Biochemist: Which surface of the target does this nanobody cover? The target is a virulence factor domain-containing protein from the FCB group of bacteria.

Target sequence: MIGMAEQTTYQVLYWREIPAQIRVYANSRPKSYQLPERFQLKIDRIAMEEGLANTDAYLEQWRWTDKATREGEPEKVAQQLIEELSSD

Starting nanobody: EVQLVESGGGQVETGGSLRLSCQASGSDPDPAIAAWFRQRPGKEREFVATILILPGSTTYGSSVKGRFTISRDNAKSTVYLQMNSLKPEDTAVYYCYALAPSGSSWGQGTQVTVSS

Folding the sequences together gives this model.
């Protein structure tokens, strides 16, 4: 009944140091959440300014973190992570 | 693990069109990023197009911009490359790429031949 004991596995998608997406794993299908739009806009702006658009170098900087766990139900864990990453 | 299978290649005359498909299967087939690369005869592999599945934004190589369109059918876990106004220099093996949480995956390639 209480979700406090439930563990949620998750990964974060980054471009360089900029977070873009969170994926959480549940008993059914993994679900992805996008961070606030400003993060993708920042990624796009940097890629354009540095001439990375249309290059392998742009794609090579996308990475998933290793899987990690956090106590809580999947949706709540995703919301917590978004809030934490957004305050940085 | 994600498996990628390309299809839709073949021979076409200059000015023609082809549509390539890349179907993902496996335990987590929903990549965050999908892309197409190609390897022309005697050349290194080069970037063609990419799509960020969320939010759907696309980027293209300069030699294909305006002629090729990358897209995705979310319901089918399939990524497409619509190739229009084909030129002989588009002759290559085209590879699908996906960045899944378990790591990157490549398809085995599909041959596209554009005759003059």
């Amino acid at each position: 009944m209480i979700g406090m004991a439930e563990q949620t596995t998750y990964q974060v998608l980054y471009w360089r140091e900029i977070p873009a997406q969170i994926r959480v794993y549940a008993n059914s299908r993994p679900k992805s959440y996008q961070l606030p739009e400003r993060f993708q806009l920042k990624i796009d702006r940097i890629a354009m300014e540095e001439g990375l658009a249309n290059t392998d170098a742009y794609l090579e900087q996308w990475r998933w973190t290793d899987k990690a766990t956090r106590e809580g139900e999947p949706e709540k864990v995703a919301q917590q992570l978004i809030e934490e990453l957004s305050s940085d | 693990e994600v498996q990628l299978v390309e299809s839709g290649g073949g021979q076409v005359e200059t000015g023609g069109s082809l549509r390539l498909s890349c179907q993902a299967s496996g335990s987590d087939p929903d990549p965050a990023i999908a892309a197409w690369f190609r390897q022309r005869p005697g050349k290194e592999r080069e970037f063609v197009a990419t799509i960020l599945i969320l939010p759907g934004s696309t980027t293209y190589g300069s030699s294909v911009k305006g002629r090729f369109t990358i897209s995705r059918d979310n319901a089918k876990s399939t990524v497409y490359l619509q190739m229009n106004s084909l030129k002989p220099e588009d002759t290559a093996v085209y590879y699908c790429y996906a960045l899944a949480p378990s790591g990157s995956s490549w398809g085995q390639g599909t041959q596209v031949t554009v005759s003059s």

Structural biologist: It covers strands bearing the target's Arg23, Gln34, Trp62 and Trp64, plus Leu59 in a helix and Asn54 in a loop. Numbering is sequential along each chain, not by an antibody scheme. All structures and binding effects here are computed, not measured.

Biochemist: True or false: A32I/L99W binds less tightly than the starting design.

Structural biologist: True, it is predicted to bind far less tightly. The binder's Ala32 in CDR1 and Leu99 in CDR3 rest against the target's Trp64 and Trp62, respectively. Enlarging both may crowd those rings, but the variant has no reliable pose to inspect.

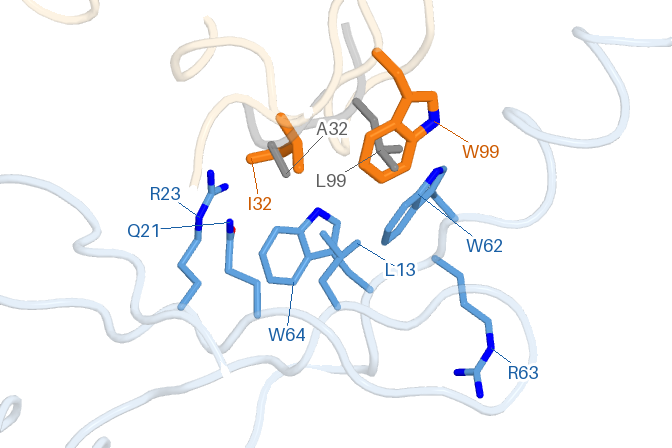
A32I/L99W near target Trp62 and Trp64, with old side chains gray, new ones orange and target residues blue. In every panel, a dashed line is a polar contact in that particular model; only those that persist from model to model count as bonds in the text.

Biochemist: Does binding rise after P55D/L99E?

Structural biologist: No, predicted binding falls. The binder's Pro55, in CDR2, lies against target Gln34, and its Leu99 against target Trp62. Burying carboxylates at these contacts could be costly, though the new arrangement is uncertain.

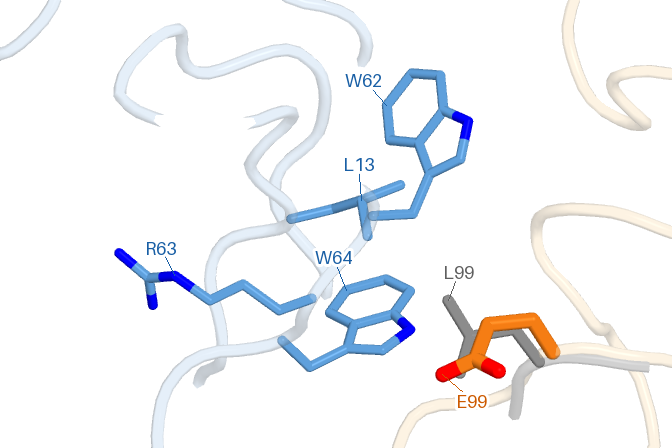
L99E beside target Trp62, Arg63 and Trp64.

Biochemist: With P55G, is binding stronger or weaker?

Structural biologist: Neither; it is computed to be about equal. The binder's Gly55 replaces proline's packing with a backbone hydrogen bond to target Gln34, and its Leu54 reaches target Gln21. These gains may simply offset the lost ring.

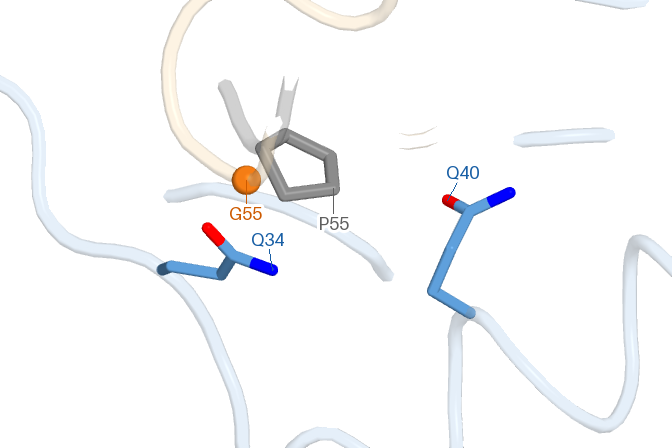
P55G with target Gln34 and Gln40.

Biochemist: Would you expect D30Q/L52V to help engagement?

Structural biologist: No, modelled engagement seems unaffected. The binder's Gln30, in CDR1, keeps the backbone hydrogen bond to target Arg23, and its smaller Val52, in CDR2, still meets target Trp62. New CDR2 contacts with target Tyr58 and Gln40 bring no net gain.

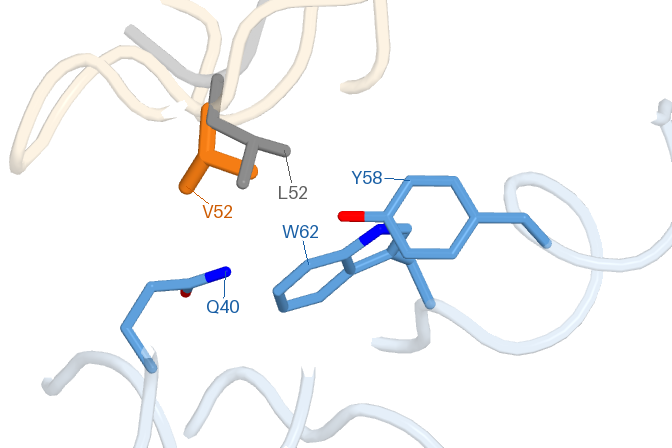
L52V among target Gln40, Tyr58 and Trp62.

Biochemist: Would T50S/L99Y be worth keeping?

Structural biologist: Not especially; predicted binding barely changes. The binder's Tyr99 extends from target Trp62 to Arg63 and Trp64, while its Ser50 in CDR2, lacking threonine's methyl, nearly loses target Leu59. The effects might cancel.

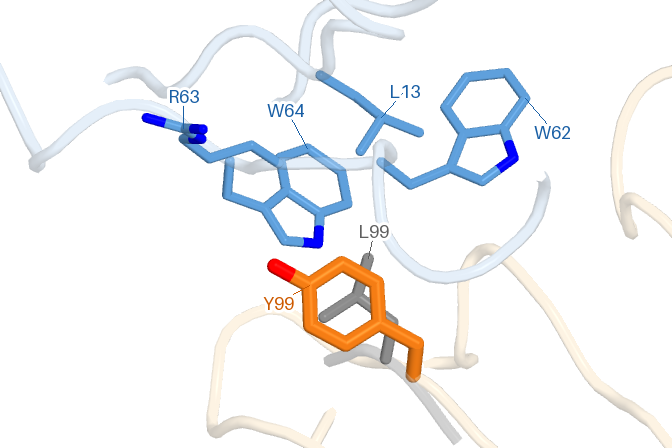
L99Y alongside target Trp62, Arg63 and Trp64.

Biochemist: True or false: D30S/L99F weakens binding.

Structural biologist: False; the prediction is roughly equal. The binder's Phe99 spreads across target Trp62, Arg63 and Trp64, and its Ser30 retains the backbone bond to target Arg23. However, the salt bridge from binder Asp28 to that arginine disappears.

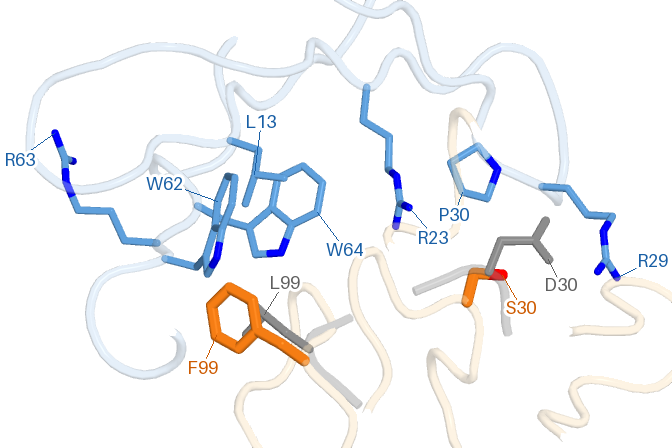
D30S/L99F with target Arg23, Trp62 and Trp64.

Biochemist: Does L52P/A100Q raise binding?

Structural biologist: No, computed binding drops, and the pose becomes uncertain. The binder's Leu52 normally contacts target Trp62, while its Ala100 in CDR3 grazes target Trp64. Proline could distort CDR2, or glutamine could fit poorly; this trial cannot separate them.

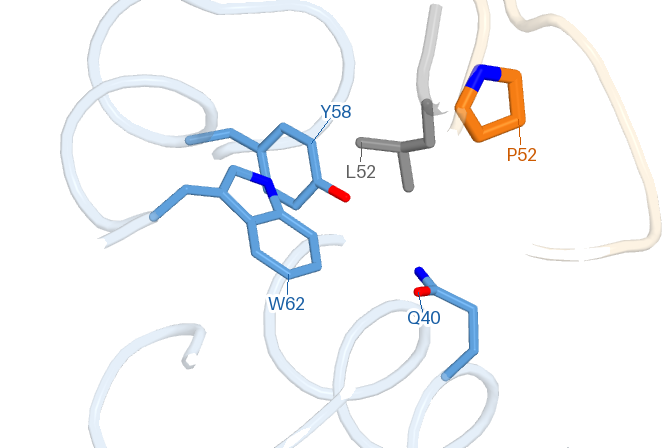
L52P near target Tyr58 and Trp62.

Biochemist: Stronger or weaker with T59S?

Structural biologist: Neither, by prediction. The binder's Thr59, in CDR2, packs against target Asn54, whereas serine hydrogen-bonds to it, apparently an even exchange. The starting design remains the best design so far.

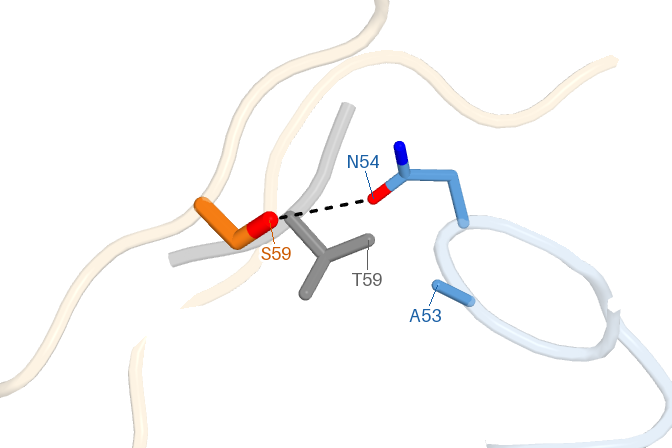
T59S beside target Ala53 and Asn54.

Biochemist: Should A100V help the binder engage?

Structural biologist: Yes, it is predicted to help, and this becomes the best design so far. Like alanine, the binder's Val100 only brushes target Trp64. Binder Leu54 gains target Gln21, but that also happens with P55G without benefit, so the contacts don't explain the improvement.

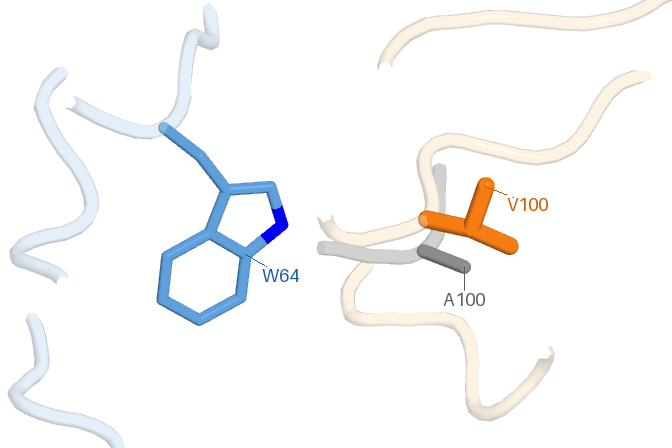
A100V next to target Trp64.

Biochemist: On that new background, is P31Y/P101I worth adopting?

Structural biologist: No, predicted binding declines sharply, with no dependable pose. The binder's Pro31 in CDR1 only skims target Arg23, but its Pro101 in CDR3 packs against target Arg23 and Trp64 and makes a backbone hydrogen bond to target Gln11. Replacing both prolines may loosen the loops.

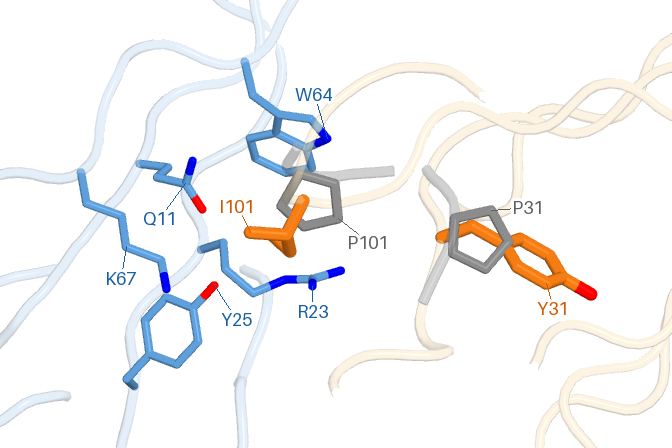
P31Y/P101I near target Gln11, Arg23 and Trp64.

Biochemist: True or false: D30Y/P55L binds less tightly than the best design so far.

Structural biologist: False; it is modelled to bind more tightly, and both mutations carry forward. The binder's Tyr30 keeps the backbone bond to target Arg23 and trades a salt bridge with target Arg29 for packing on target Arg29 and Pro30. Binder Leu55 reaches target Gln40 as well as Gln34. Broader packing may outweigh the losses, which include binder Leu52's contact with target Trp62.

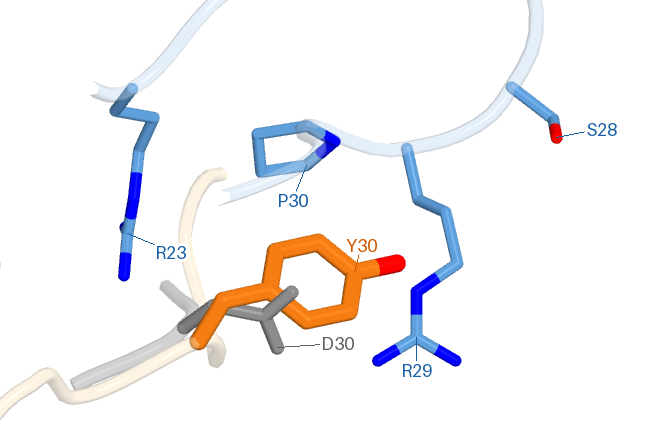
D30Y with target Arg23, Arg29 and Pro30.

Biochemist: Does binding go up with L54I/L99Q?

Structural biologist: No, predicted binding falls steeply. The binder's Leu54, in CDR2, spans target Gln21, Ser32, Tyr33 and Gln34, but isoleucine, branching nearer the backbone, keeps only Ser32. Binder Gln99 still contacts target Trp62 and adds a hydrogen bond to its backbone. Lost packing or a polar group against the ring could be responsible.

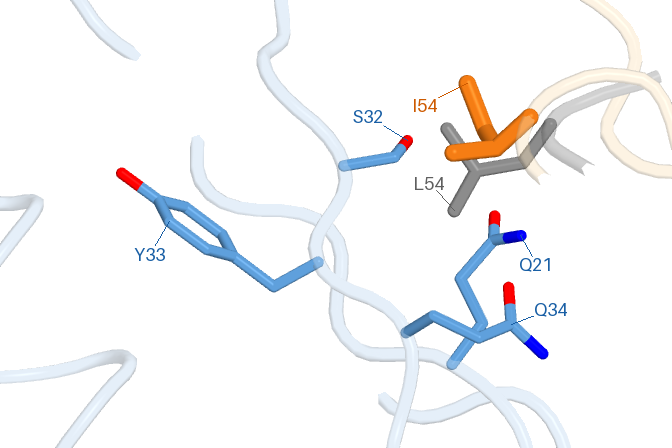
L54I facing target Gln21, Ser32, Tyr33 and Gln34.

Biochemist: Is A32S stronger or weaker?

Structural biologist: About equal in the predictions, so it is not kept. The binder's Ser32 preserves alanine's packing on target Trp64 and adds a hydrogen bond to it, while binder Leu52 regains target Trp62. The new bond may only repay the cost of stripping water from the hydroxyl.

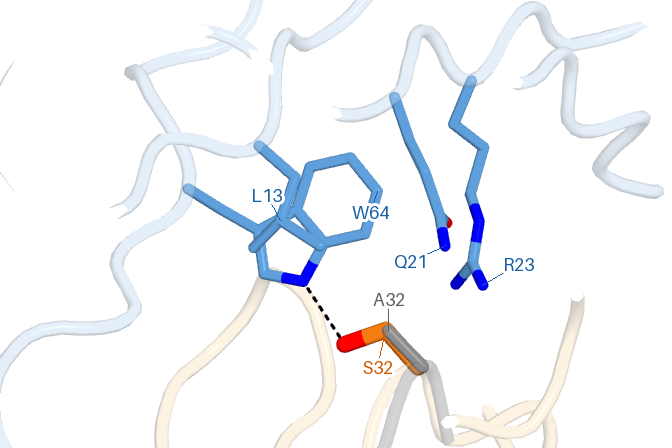
A32S beside target Trp64.

Biochemist: Would you expect A32E/P101Q to aid engagement?

Structural biologist: No, it is predicted to hinder it severely. The binder's Ala32 and Pro101 both touch target Trp64, and the proline also meets target Gln11 and Arg23. Long polar replacements probably suit this snug site poorly, though no trustworthy pose emerges.

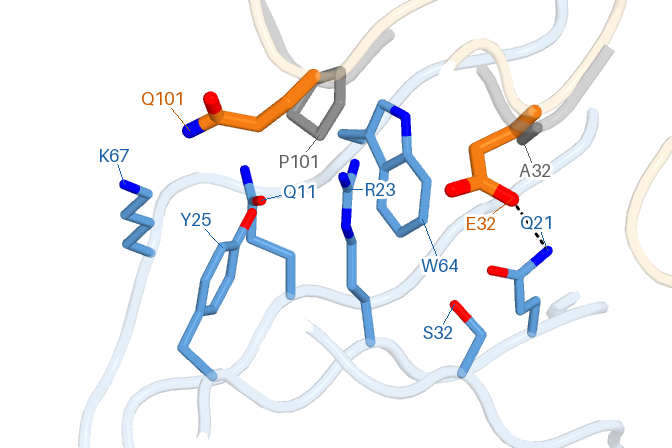
A32E/P101Q around target Gln11, Arg23 and Trp64.

Biochemist: Would I33Y be a mutation to keep?

Structural biologist: No, computed binding is far worse. The binder's Ile33, in CDR1, sits against target Trp62, and with tyrosine the complex cannot be placed reliably. This single change suggests there is too little room for an aromatic ring.

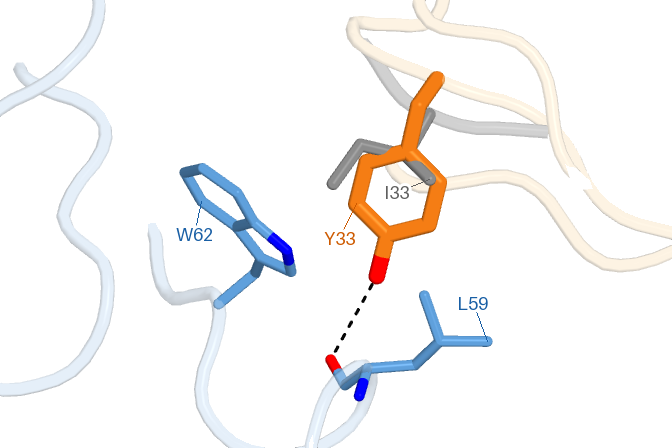
I33Y near target Leu59 and Trp62.

Biochemist: True or false: P31M/I33V loosens binding.

Structural biologist: False; predicted binding tightens, making this the best design so far. The binder's Val33 still packs on target Trp62, while its Met31 has no lasting target contact. Binder Tyr30 leaves target Arg29 and Pro30, swaps its backbone bond to Arg23 for packing, and hydrogen-bonds to target Gln21. Binder Asp28 bonds to target Tyr25. CDR1 seems to resettle, and either mutation could be the cause.

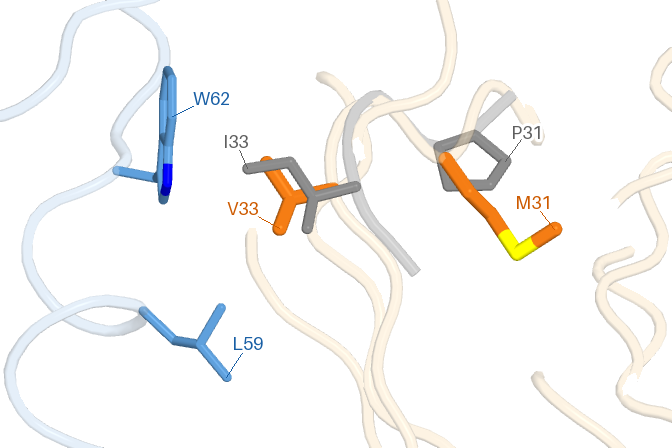
P31M/I33V with target Leu59 and Trp62.

Biochemist: Does binding rise after D28I/L99F?

Structural biologist: No, predicted binding drops greatly, leaving no credible pose. Isoleucine cannot make binder Asp28's salt bridge to target Arg23 or its hydrogen bond to target Tyr25. Binder Leu99 already covers target Trp62, Arg63 and Trp64. Phenylalanine was tolerated there earlier, which casts suspicion on D28I, but that variant also lost the salt bridge, and the background now differs.

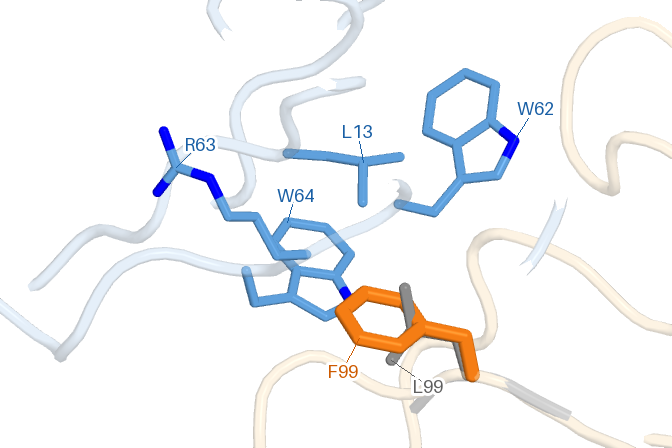
L99F overlaid on the earlier design's pose, beside target Trp62, Arg63 and Trp64.

Biochemist: Stronger or weaker with Y30D/V100L?

Structural biologist: Stronger, as predicted, so both are kept. The binder's restored Asp30 gives up tyrosine's contacts with target Gln21, Ser32 and Trp64, but forms a salt bridge with target Arg23. Binder Leu100 loses valine's backbone bond to target Trp64 and hardly touches it. Binder Ala32 gains target Leu13, and binder Pro101 shifts from target Trp64 to Arg23. Charge pairing may contribute, though neither mutation is tested alone.

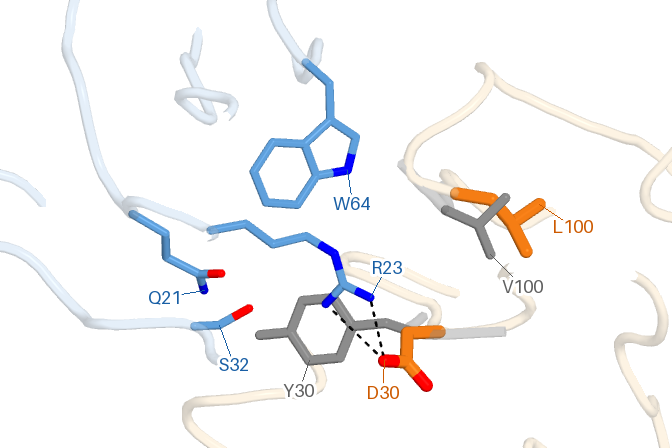
Y30D/V100L with target Gln21, Arg23, Ser32 and Trp64.

Biochemist: Which design is best overall?

Structural biologist: That last one, carrying P31M/I33V/P55L/A100L relative to the start. Its predicted binding is far better, and its interface is modelled with confidence.

Final nanobody: EVQLVESGGGQVETGGSLRLSCQASGSDPDMAVAAWFRQRPGKEREFVATILILLGSTTYGSSVKGRFTISRDNAKSTVYLQMNSLKPEDTAVYYCYALLPSGSSWGQGTQVTVSS

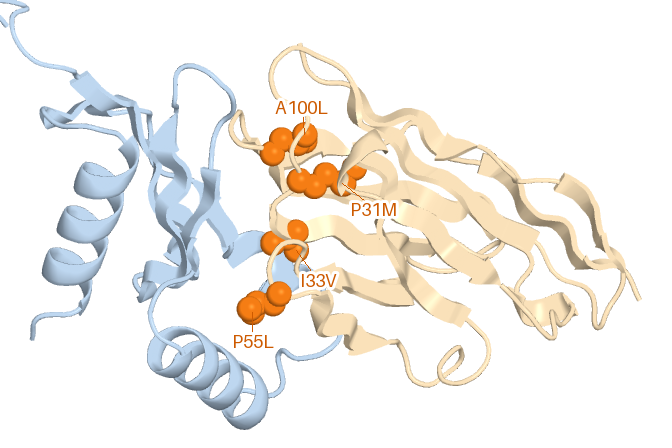
The whole final complex, with the target pale blue, the binder pale orange and side chains differing from the start as orange spheres.

Biochemist: So what does this target want from a binder?

Structural biologist: The predictions favor compact nonpolar side chains around the target's Trp62 and Trp64: the binder's Ala32, Val33, Leu52 and Leu99. They favor binder Asp28 and Asp30 facing target Arg23, with binder Pro101 alongside. Binder Leu54 and Leu55 cover the patch around target Gln34, while framework Phe37 and Phe47 meet target Leu59 and Asn54, respectively. Valine or leucine suits binder position 100, despite little direct contact.

Tyrosine at binder position 33 is the clearest thing to avoid. Evidence from paired mutations also argues against large residues at binder position 32, glutamate, glutamine or tryptophan at 99, and replacing Asp28, Leu54 or Pro101. An extra hydrogen bond alone does not reliably improve predicted binding.